# Minibinder swaps against a DUF371 domain-containing protein

Target sequence: MIVYEEVEAHGHPNIQAKHRTTIEITKDEEVTLRGDCIIGVKANKSVYDLSDSFKNSLKTDYSILVIVLETNNYREIILAQGSCNLVLGDNRRIIIRKSNYIEPATIGIKANKAAHDLDRKLVKELKDPGTILKIKLYVINSLELDKLVEFYT

Starting binder sequence: MSDEEIYEELDKKKLTPKELKELVKKIAEKLVKAAKKGDKKRAKKYLEFKFKRLIKIAEKYQGKLDKGEEFEKILQSVNDDLKKIIDEAKKQ

Predicted structure:
């Protein structure tokens, strides 16, 4: 069973997407040049706004998070892992990380891509405030597999 | 086919979607078998391997915007295959 969420955000002229370990989507309208992990602003959802079903699916050590980013002409697919240690409490942001670092906005760790890994043509479209960034989030929940391993051990 | 041989096949860059799906299914079957034996280390290794395989599948569907429905169908098929194999193992 796949659990799904969709978030919409907007481009901004100051989006650089140069951060080597992090991706951030934010409800904030402003981005300075220091915000080099931010790829979308004016988001319609933060972590707080995600459904309980989605959050519960992420809070296991065997969950896989698939992130699909779509702009006018481009799609980027990012994979990350959930964790039983996720907090999922932030009310402004959504963060994905290559590392194991967890803060309240973190929805995925051990990601295969961060902001600097995104296709530069997609990033160029994100510099336009008129661009809508669609963020599709899929959780592959292997809870039955976790129970099977525990049951037979 | 040994675990090493399976990993070598999955590292090939030119697997068709059908070939990739069959190898992922084979890994899932080995995972259930290892879990029945209580081999937590092997089961964890197979879960990490599945993550790597999903990355390789995803590489085929990024870039210029296409109809994304095909990728979503693949994600659902992988999830359903694992659930089916686990459910069958629980009956035995």
């Amino acid at each position: 069973m796949i659990v799904y969420e969709e978030v919409e955000a907007h481009g901004h002229p100051n989006i650089q997407a140069k951060h080597r370990t992090t991706i951030e989507i934010t409800k904030d309208e402003e981005v300075t040049l220091r915000g080099d992990c931010i790829i979308g602003v004016k988001a319609n959802k933060s972590v707080y706004d995600l459904s309980d079903s989605f959050k519960n699916s992420l809070k296991t050590d065997y969950s896989i998070l698939v992130i699909v980013l779509e702009t006018n002409n481009y799609r980027e697919i990012i994979l990350a892992q959930g964790s039983c240690n996720l907090v999922l409490g932030d009310n402004r942001r959504i963060i994905i990380r290559k590392s194991n670092y967890i803060e309240p906005a973190t929805i995925g760790i051990k990601a295969n891509k961060a902001a600097h890994d995104l296709d530069r043509k997609l990033v160029k479209e994100l510099k336009d405030p008129g661009t809508i960034l669609k963020i599709k989030l899929y959780v592959i929940n292997s809870l039955e597999l976790d129970k099977l391993v525990e049951f037979y051990t | 086919m040994s675990d090493e041989e399976i990993y070598e096949e999955l590292d090939k860059k030119k697997l068709t979607p059908k070939e990739l799906k069959e190898l992922v299914k084979k890994i899932a079957e080995k995972l259930v078998k290892a879990a029945k034996k209580g081999d937590k280390k092997r089961a964890k290794k197979y879960l990490e391997f599945k993550f790597k395989r999903l990355i390789k599948i995803a590489e085929k569907y990024q870039g210029k915007l296409d109809k994304g429905e095909e990728f979503e169908k693949i994600l659902q098929s992988v999830n359903d295959d694992l659930k089916k194999i686990i459910d069958e193992a629980k009956k035995q």

The target was a DUF371 domain-containing protein from the TACK group of archaea, possibly a single domain of it. The 92-residue binder covered a strand surface bearing the target's Ile64, Val66, Ile77, Leu79 and Tyr138, the neighboring loops, and a helix carrying Leu145, Val149 and Tyr152. It did so with helices 2, 3 and 4 and the loop joining the last two.

All structures here were computer models, and the effects on binding were predicted by scoring them, not measured. Every swap was made in the binder, and each mutant was compared with the parent sequence, meaning the best design up to that point.

## Leu54→Val

Leu54→Val scored below the parent sequence. From helix 3, leucine had rested against the target's Ile64 and Leu79, whereas the mutant could not be placed reliably. Valine is shorter and less suited to helices, so it may have filled this hydrophobic patch poorly.

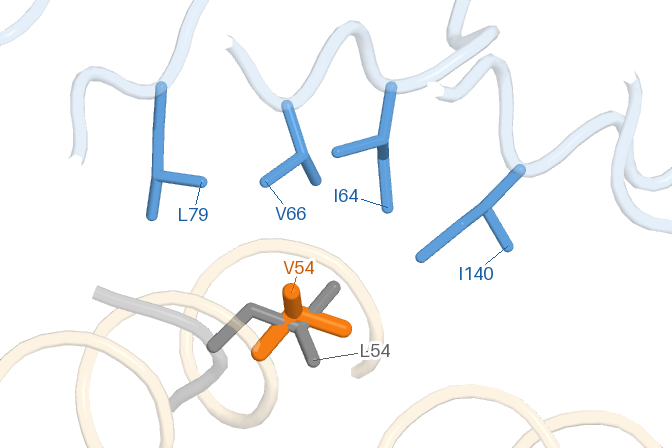
Leu54→Val near target Ile64, Val66, Leu79 and Ile140, with the old side chain gray, the new one orange and target residues blue. Each close-up shows one of several predicted models, with close polar atoms joined by dashes; the text counts only contacts that most of the models share.

## Lys64→Ile

The Lys64→Ile mutant underperformed in silico. This loop lysine had only grazed the target's Asn73, Tyr74 and Arg75, and such light contact did not explain the loss. Isoleucine yielded no dependable pose, perhaps because its branching restricted the loop.

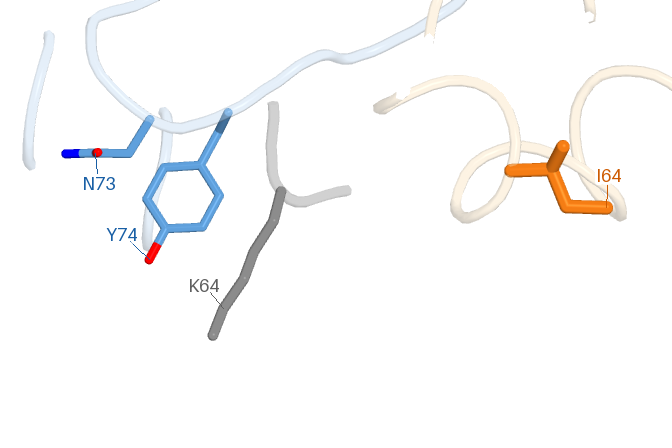
Lys64→Ile overlaid on the parent's pose, beside target Asn73 and Tyr74.

## Gly38→Pro

With Gly38→Pro, the design scored far below the parent. The glycine lay between helices 2 and 3, just brushing the target's Tyr152 and Thr153, and the mutant's placement was uncertain. Glycine can adopt backbone angles closed to proline, so the swap plausibly distorted the turn.

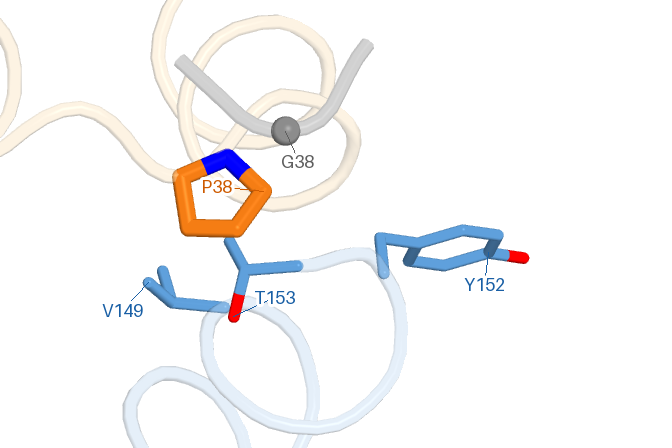
Gly38→Pro overlaid on the parent's pose, near target Val149, Tyr152 and Thr153.

## Asn79→Ala

Asn79→Ala scored about level with the parent and was not kept. On helix 4, asparagine had touched the target's Met1 and Ile2 and hydrogen-bonded to the Met1 backbone. Alanine retained the packing without the bond, suggesting that the bond added little or that alanine's helix preference made up for it.

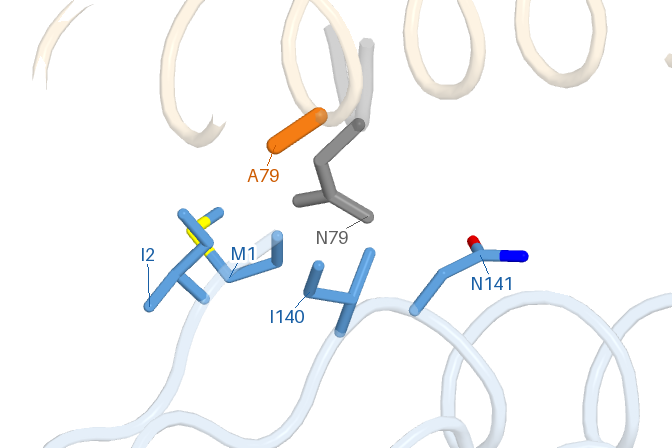
Asn79→Ala with target Met1, Ile2, Ile140 and Asn141.

## Glu72→Gln

Swapping Glu72→Gln underperformed in silico. The helix 4 glutamate had formed a salt bridge with the target's Lys136 while hydrogen-bonding to Tyr138 and lying against it. No reliable complex emerged with glutamine. Since it has nearly the same shape but is neutral, the charge was probably what mattered.

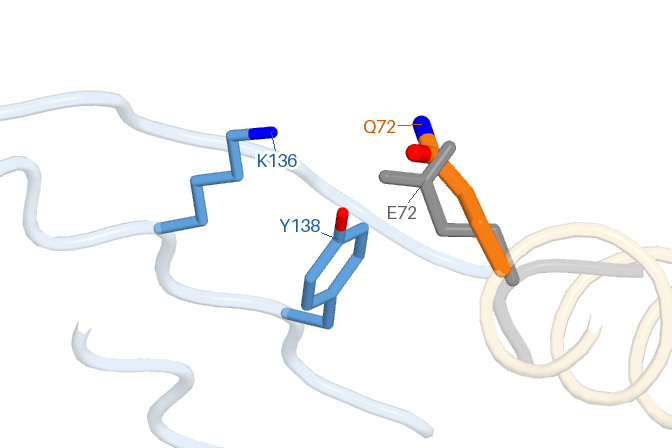
Glu72→Gln beside target Lys136 and Tyr138.

## Asp80→Glu

Asp80→Glu left the score essentially unchanged, and the parent stayed. Neither acid made lasting contact with the target from this helix 4 position, consistent with a conservative swap outside the interface.

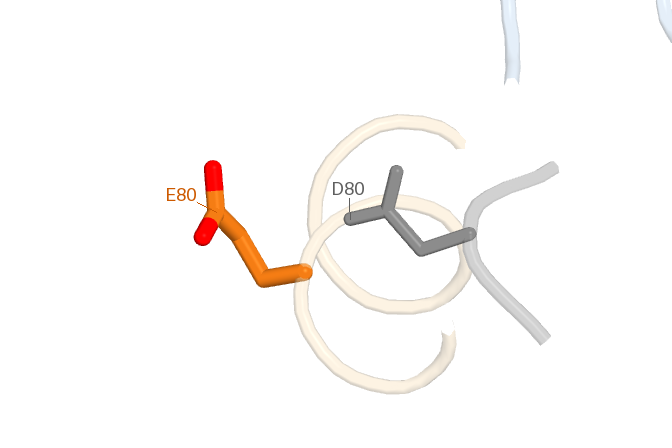
Asp80→Glu with the old binder overlaid on the new pose and no target residue close enough to draw.

## Gly63→Phe

The mutant carrying Gly63→Phe scored below the parent. The loop glycine had shared a backbone-to-backbone hydrogen bond with the target's Arg75, but phenylalanine left the binding position unresolved. A bulky ring may have crowded this close approach or disfavored the backbone shape it required.

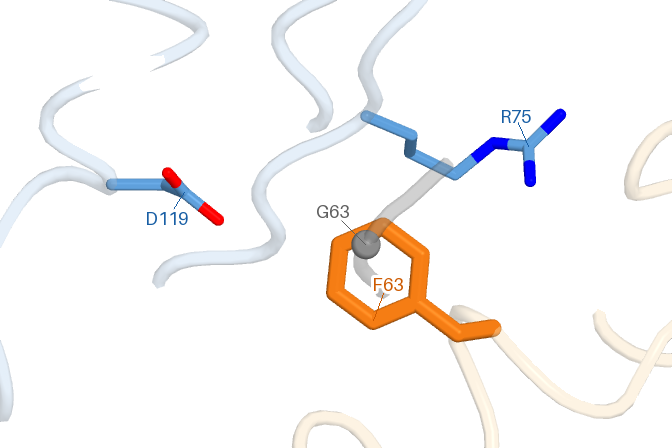
Gly63→Phe overlaid on the parent's pose, with target Arg75 and Asp119.

## Tyr61→Leu

Tyr61→Leu also underperformed in silico. At the end of helix 3, the tyrosine's backbone had hydrogen-bonded to the target's Arg75, while the mutant had no trustworthy pose. Leucine has the same backbone groups, so the effect was probably indirect, with the aromatic ring perhaps supporting the start of the loop.

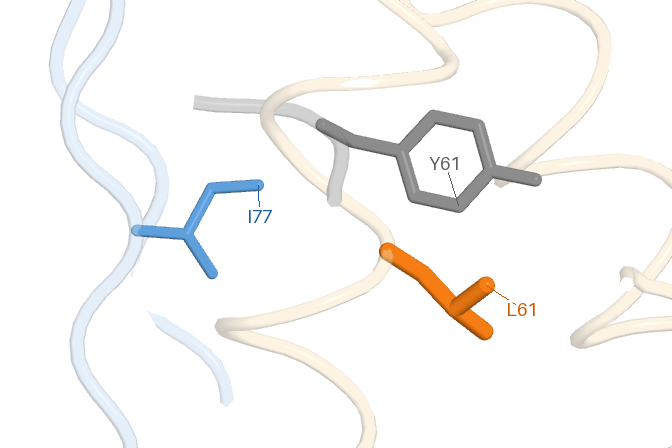
Tyr61→Leu overlaid on the parent's pose, near target Ile77.

## Gln62→Met + Leu65→Asp

Together, Gln62→Met + Leu65→Asp scored below the parent. In the binder's loop, Gln62 had leaned on the target's Ile77 and hydrogen-bonded to Lys113, while Leu65 had nestled among Glu70, Asn73, Tyr74 and Arg75. The double mutant could not be positioned with confidence. Methionine lacks glutamine's amide, and aspartate would replace hydrophobic bulk with a negative charge near the target's Glu70. Either swap could have been responsible.

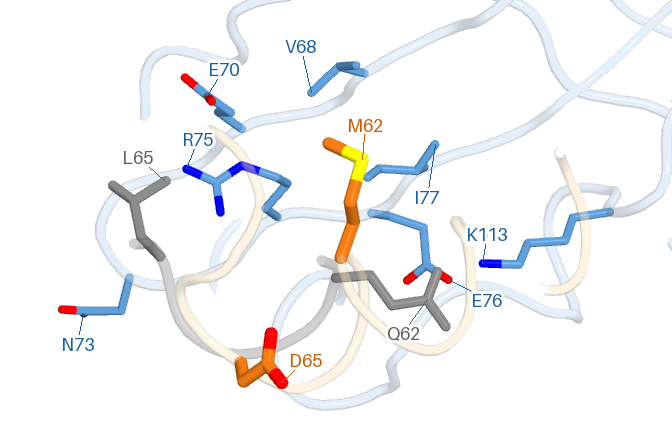
Gln62→Met + Leu65→Asp overlaid on the parent's pose, with target Val68, Glu70, Asn73, Arg75, Glu76, Ile77 and Lys113.

## Leu54→Ala

Leu54→Ala underperformed the parent in silico. Leucine's packing on the target's Ile64 and Leu79 again gave way to an uncertain pose. Alanine suits helices well, so lost hydrophobic reach was the simplest explanation covering both it and valine.

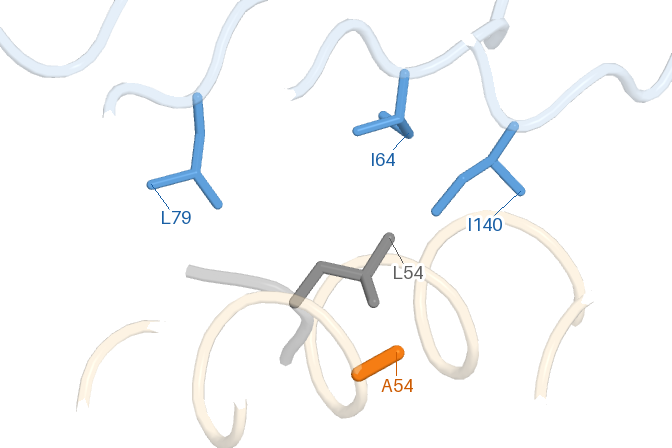
Leu54→Ala near target Ile64, Leu79 and Ile140.

## Phe71→Tyr

Phe71→Tyr scored far below the parent. The helix 4 phenylalanine had sat on the target's Val66 and Ile77, and no convincing arrangement was found with tyrosine. The added hydroxyl may have lacked room or a hydrogen-bond partner on this nonpolar surface.

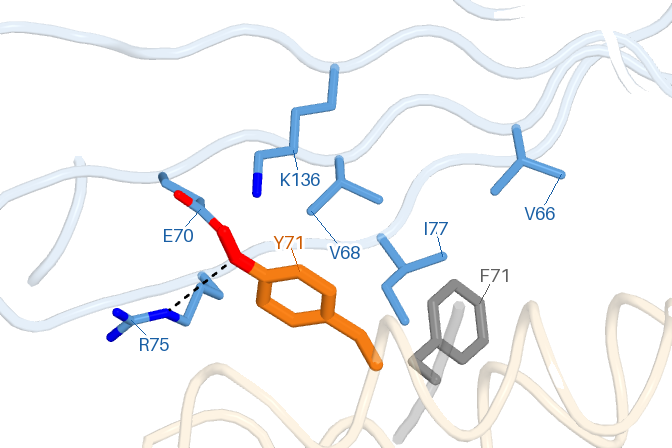
Phe71→Tyr among target Val66, Val68, Glu70, Arg75, Ile77 and Lys136.

## Arg53→Tyr

Arg53→Tyr outperformed the parent in silico and became the new parent sequence. Neither side chain at this helix 3 position touched the target consistently, so the contacts did not explain the gain. An effect on the binder's own fold was possible.

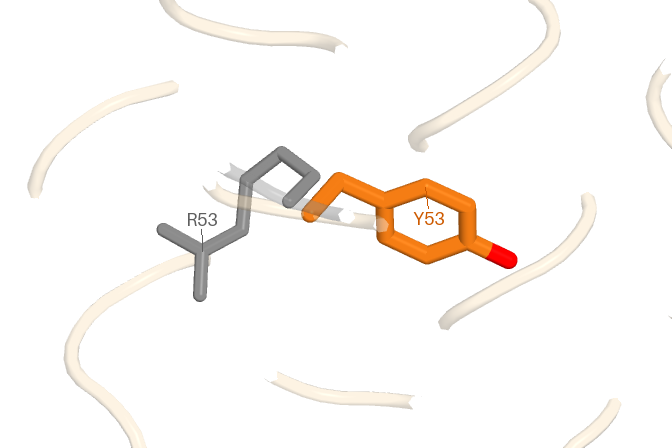
Arg53→Tyr, with no target residue close enough to draw.

## Gln76→Met

Gln76→Met scored on a par with the Tyr53 parent and was not carried forward. From helix 4, glutamine had skimmed the target's Met1 and Ile2, and methionine skimmed Ile2 and Tyr138. Elsewhere, binder Lys64 gained packing on target Tyr74, binder Ala35 lost it on target Val149, and binder Glu72 came near the like-charged target Glu70. These changes may have roughly canceled.

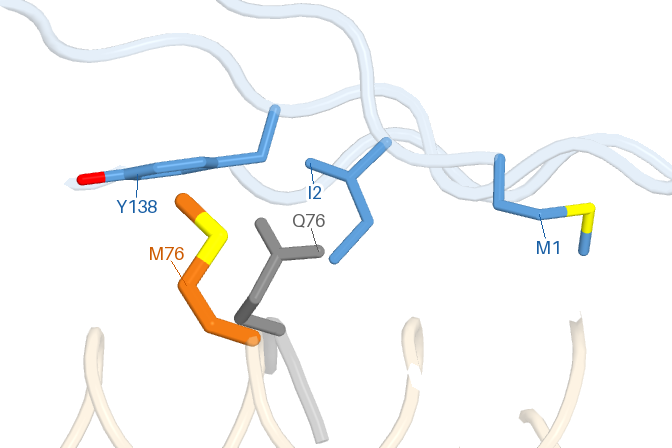
Gln76→Met near target Met1, Ile2 and Tyr138.

## Ile55→Glu + Tyr61→Phe

The pair Ile55→Glu + Tyr61→Phe scored above the parent, and both swaps were retained. On helix 3, Ile55 had contacted the target's Leu79 and Asn112. Glutamate gave up Leu79 but stayed against Asn112 and hydrogen-bonded to it, as a carboxylate readily does with an amide. Phe61 preserved both an aromatic ring and the backbone bond to target Arg75.

The pose also shifted. Binder Leu65 gained a backbone-to-backbone bond with target Asn73, while Leu54 lost contact with target Ile140. The target's Glu144 lost its packing with binder Ile86 and its salt bridge with binder Lys90. Neither swap was tested alone, so the gain belonged to the pair.

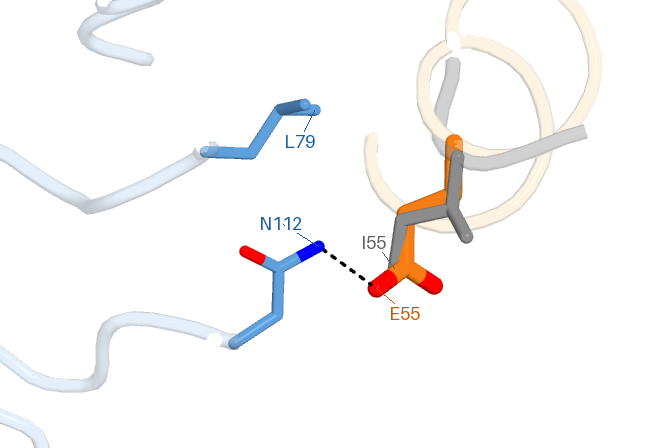
Ile55→Glu beside target Leu79 and Asn112.

## Asn79→Gln

Asn79→Gln far outperformed the parent in silico and was kept. In this parent, asparagine had packed only against the target's Ile2. Glutamine held that contact, reached Ile140 and hydrogen-bonded to the backbone of Asn141, while binder Lys50 also gained a hydrogen bond to Asn141. The extra methylene probably brought the amide within range of a partner that neither asparagine nor alanine had reached.

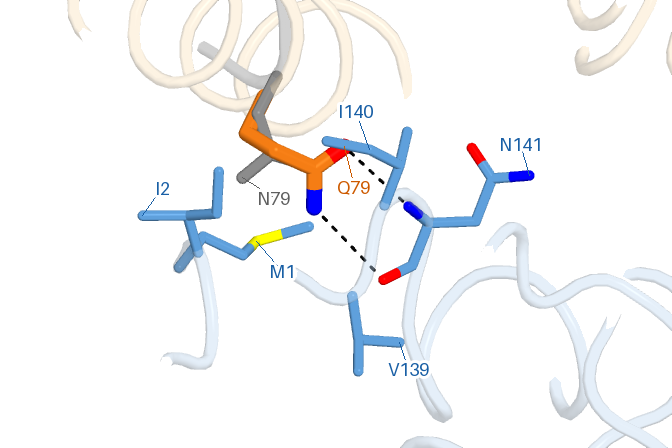
Asn79→Gln with target Met1, Ile2, Val139, Ile140 and Asn141.

## The final design

The best design combined Arg53→Tyr + Ile55→Glu + Tyr61→Phe + Asn79→Gln. It scored far above the starting binder, and its interface was predicted with confidence.

Final binder sequence: MSDEEIYEELDKKKLTPKELKELVKKIAEKLVKAAKKGDKKRAKKYLEFKFKYLEKIAEKFQGKLDKGEEFEKILQSVQDDLKKIIDEAKKQ

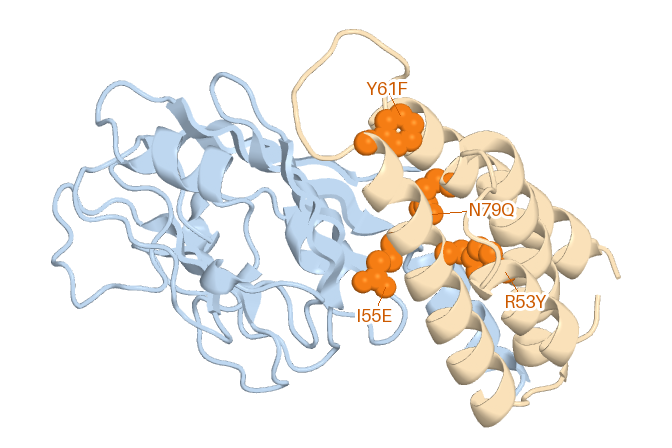
The final complex, with the target pale blue, the binder pale orange and side chains that differ from the start shown as orange spheres.

## What the predictions favored

The predictions favored nonpolar side chains over the target's strands: binder Phe71 on Val66, Val68 and Ile77, and a full-length Leu54 on Ile64. Binder Phe51 and Leu75 extended that cover, and Leu31, Ala35 and Ile86 met the target's helix, although none of these was varied.

Around this core, the models preferred well-placed polar groups: an acid at binder position 72 for target Lys136 and Tyr138, and glutamine at 79 to reach the target's Asn141 backbone. Binder Glu55, facing target Asn112, was favored in combination with Phe61, and Tyr53 helped without steady target contact. The loop along target Asn73 to Arg75 fared best with an aromatic residue at 61 followed by Gln62, Gly63, Lys64 and Leu65.

The predictions argued most strongly against a hydroxyl on the ring at binder position 71 and proline at 38. They also disfavored shortening Leu54, neutralizing Glu72, replacing the ring at 61 with leucine, and each change tried from 62 to 65.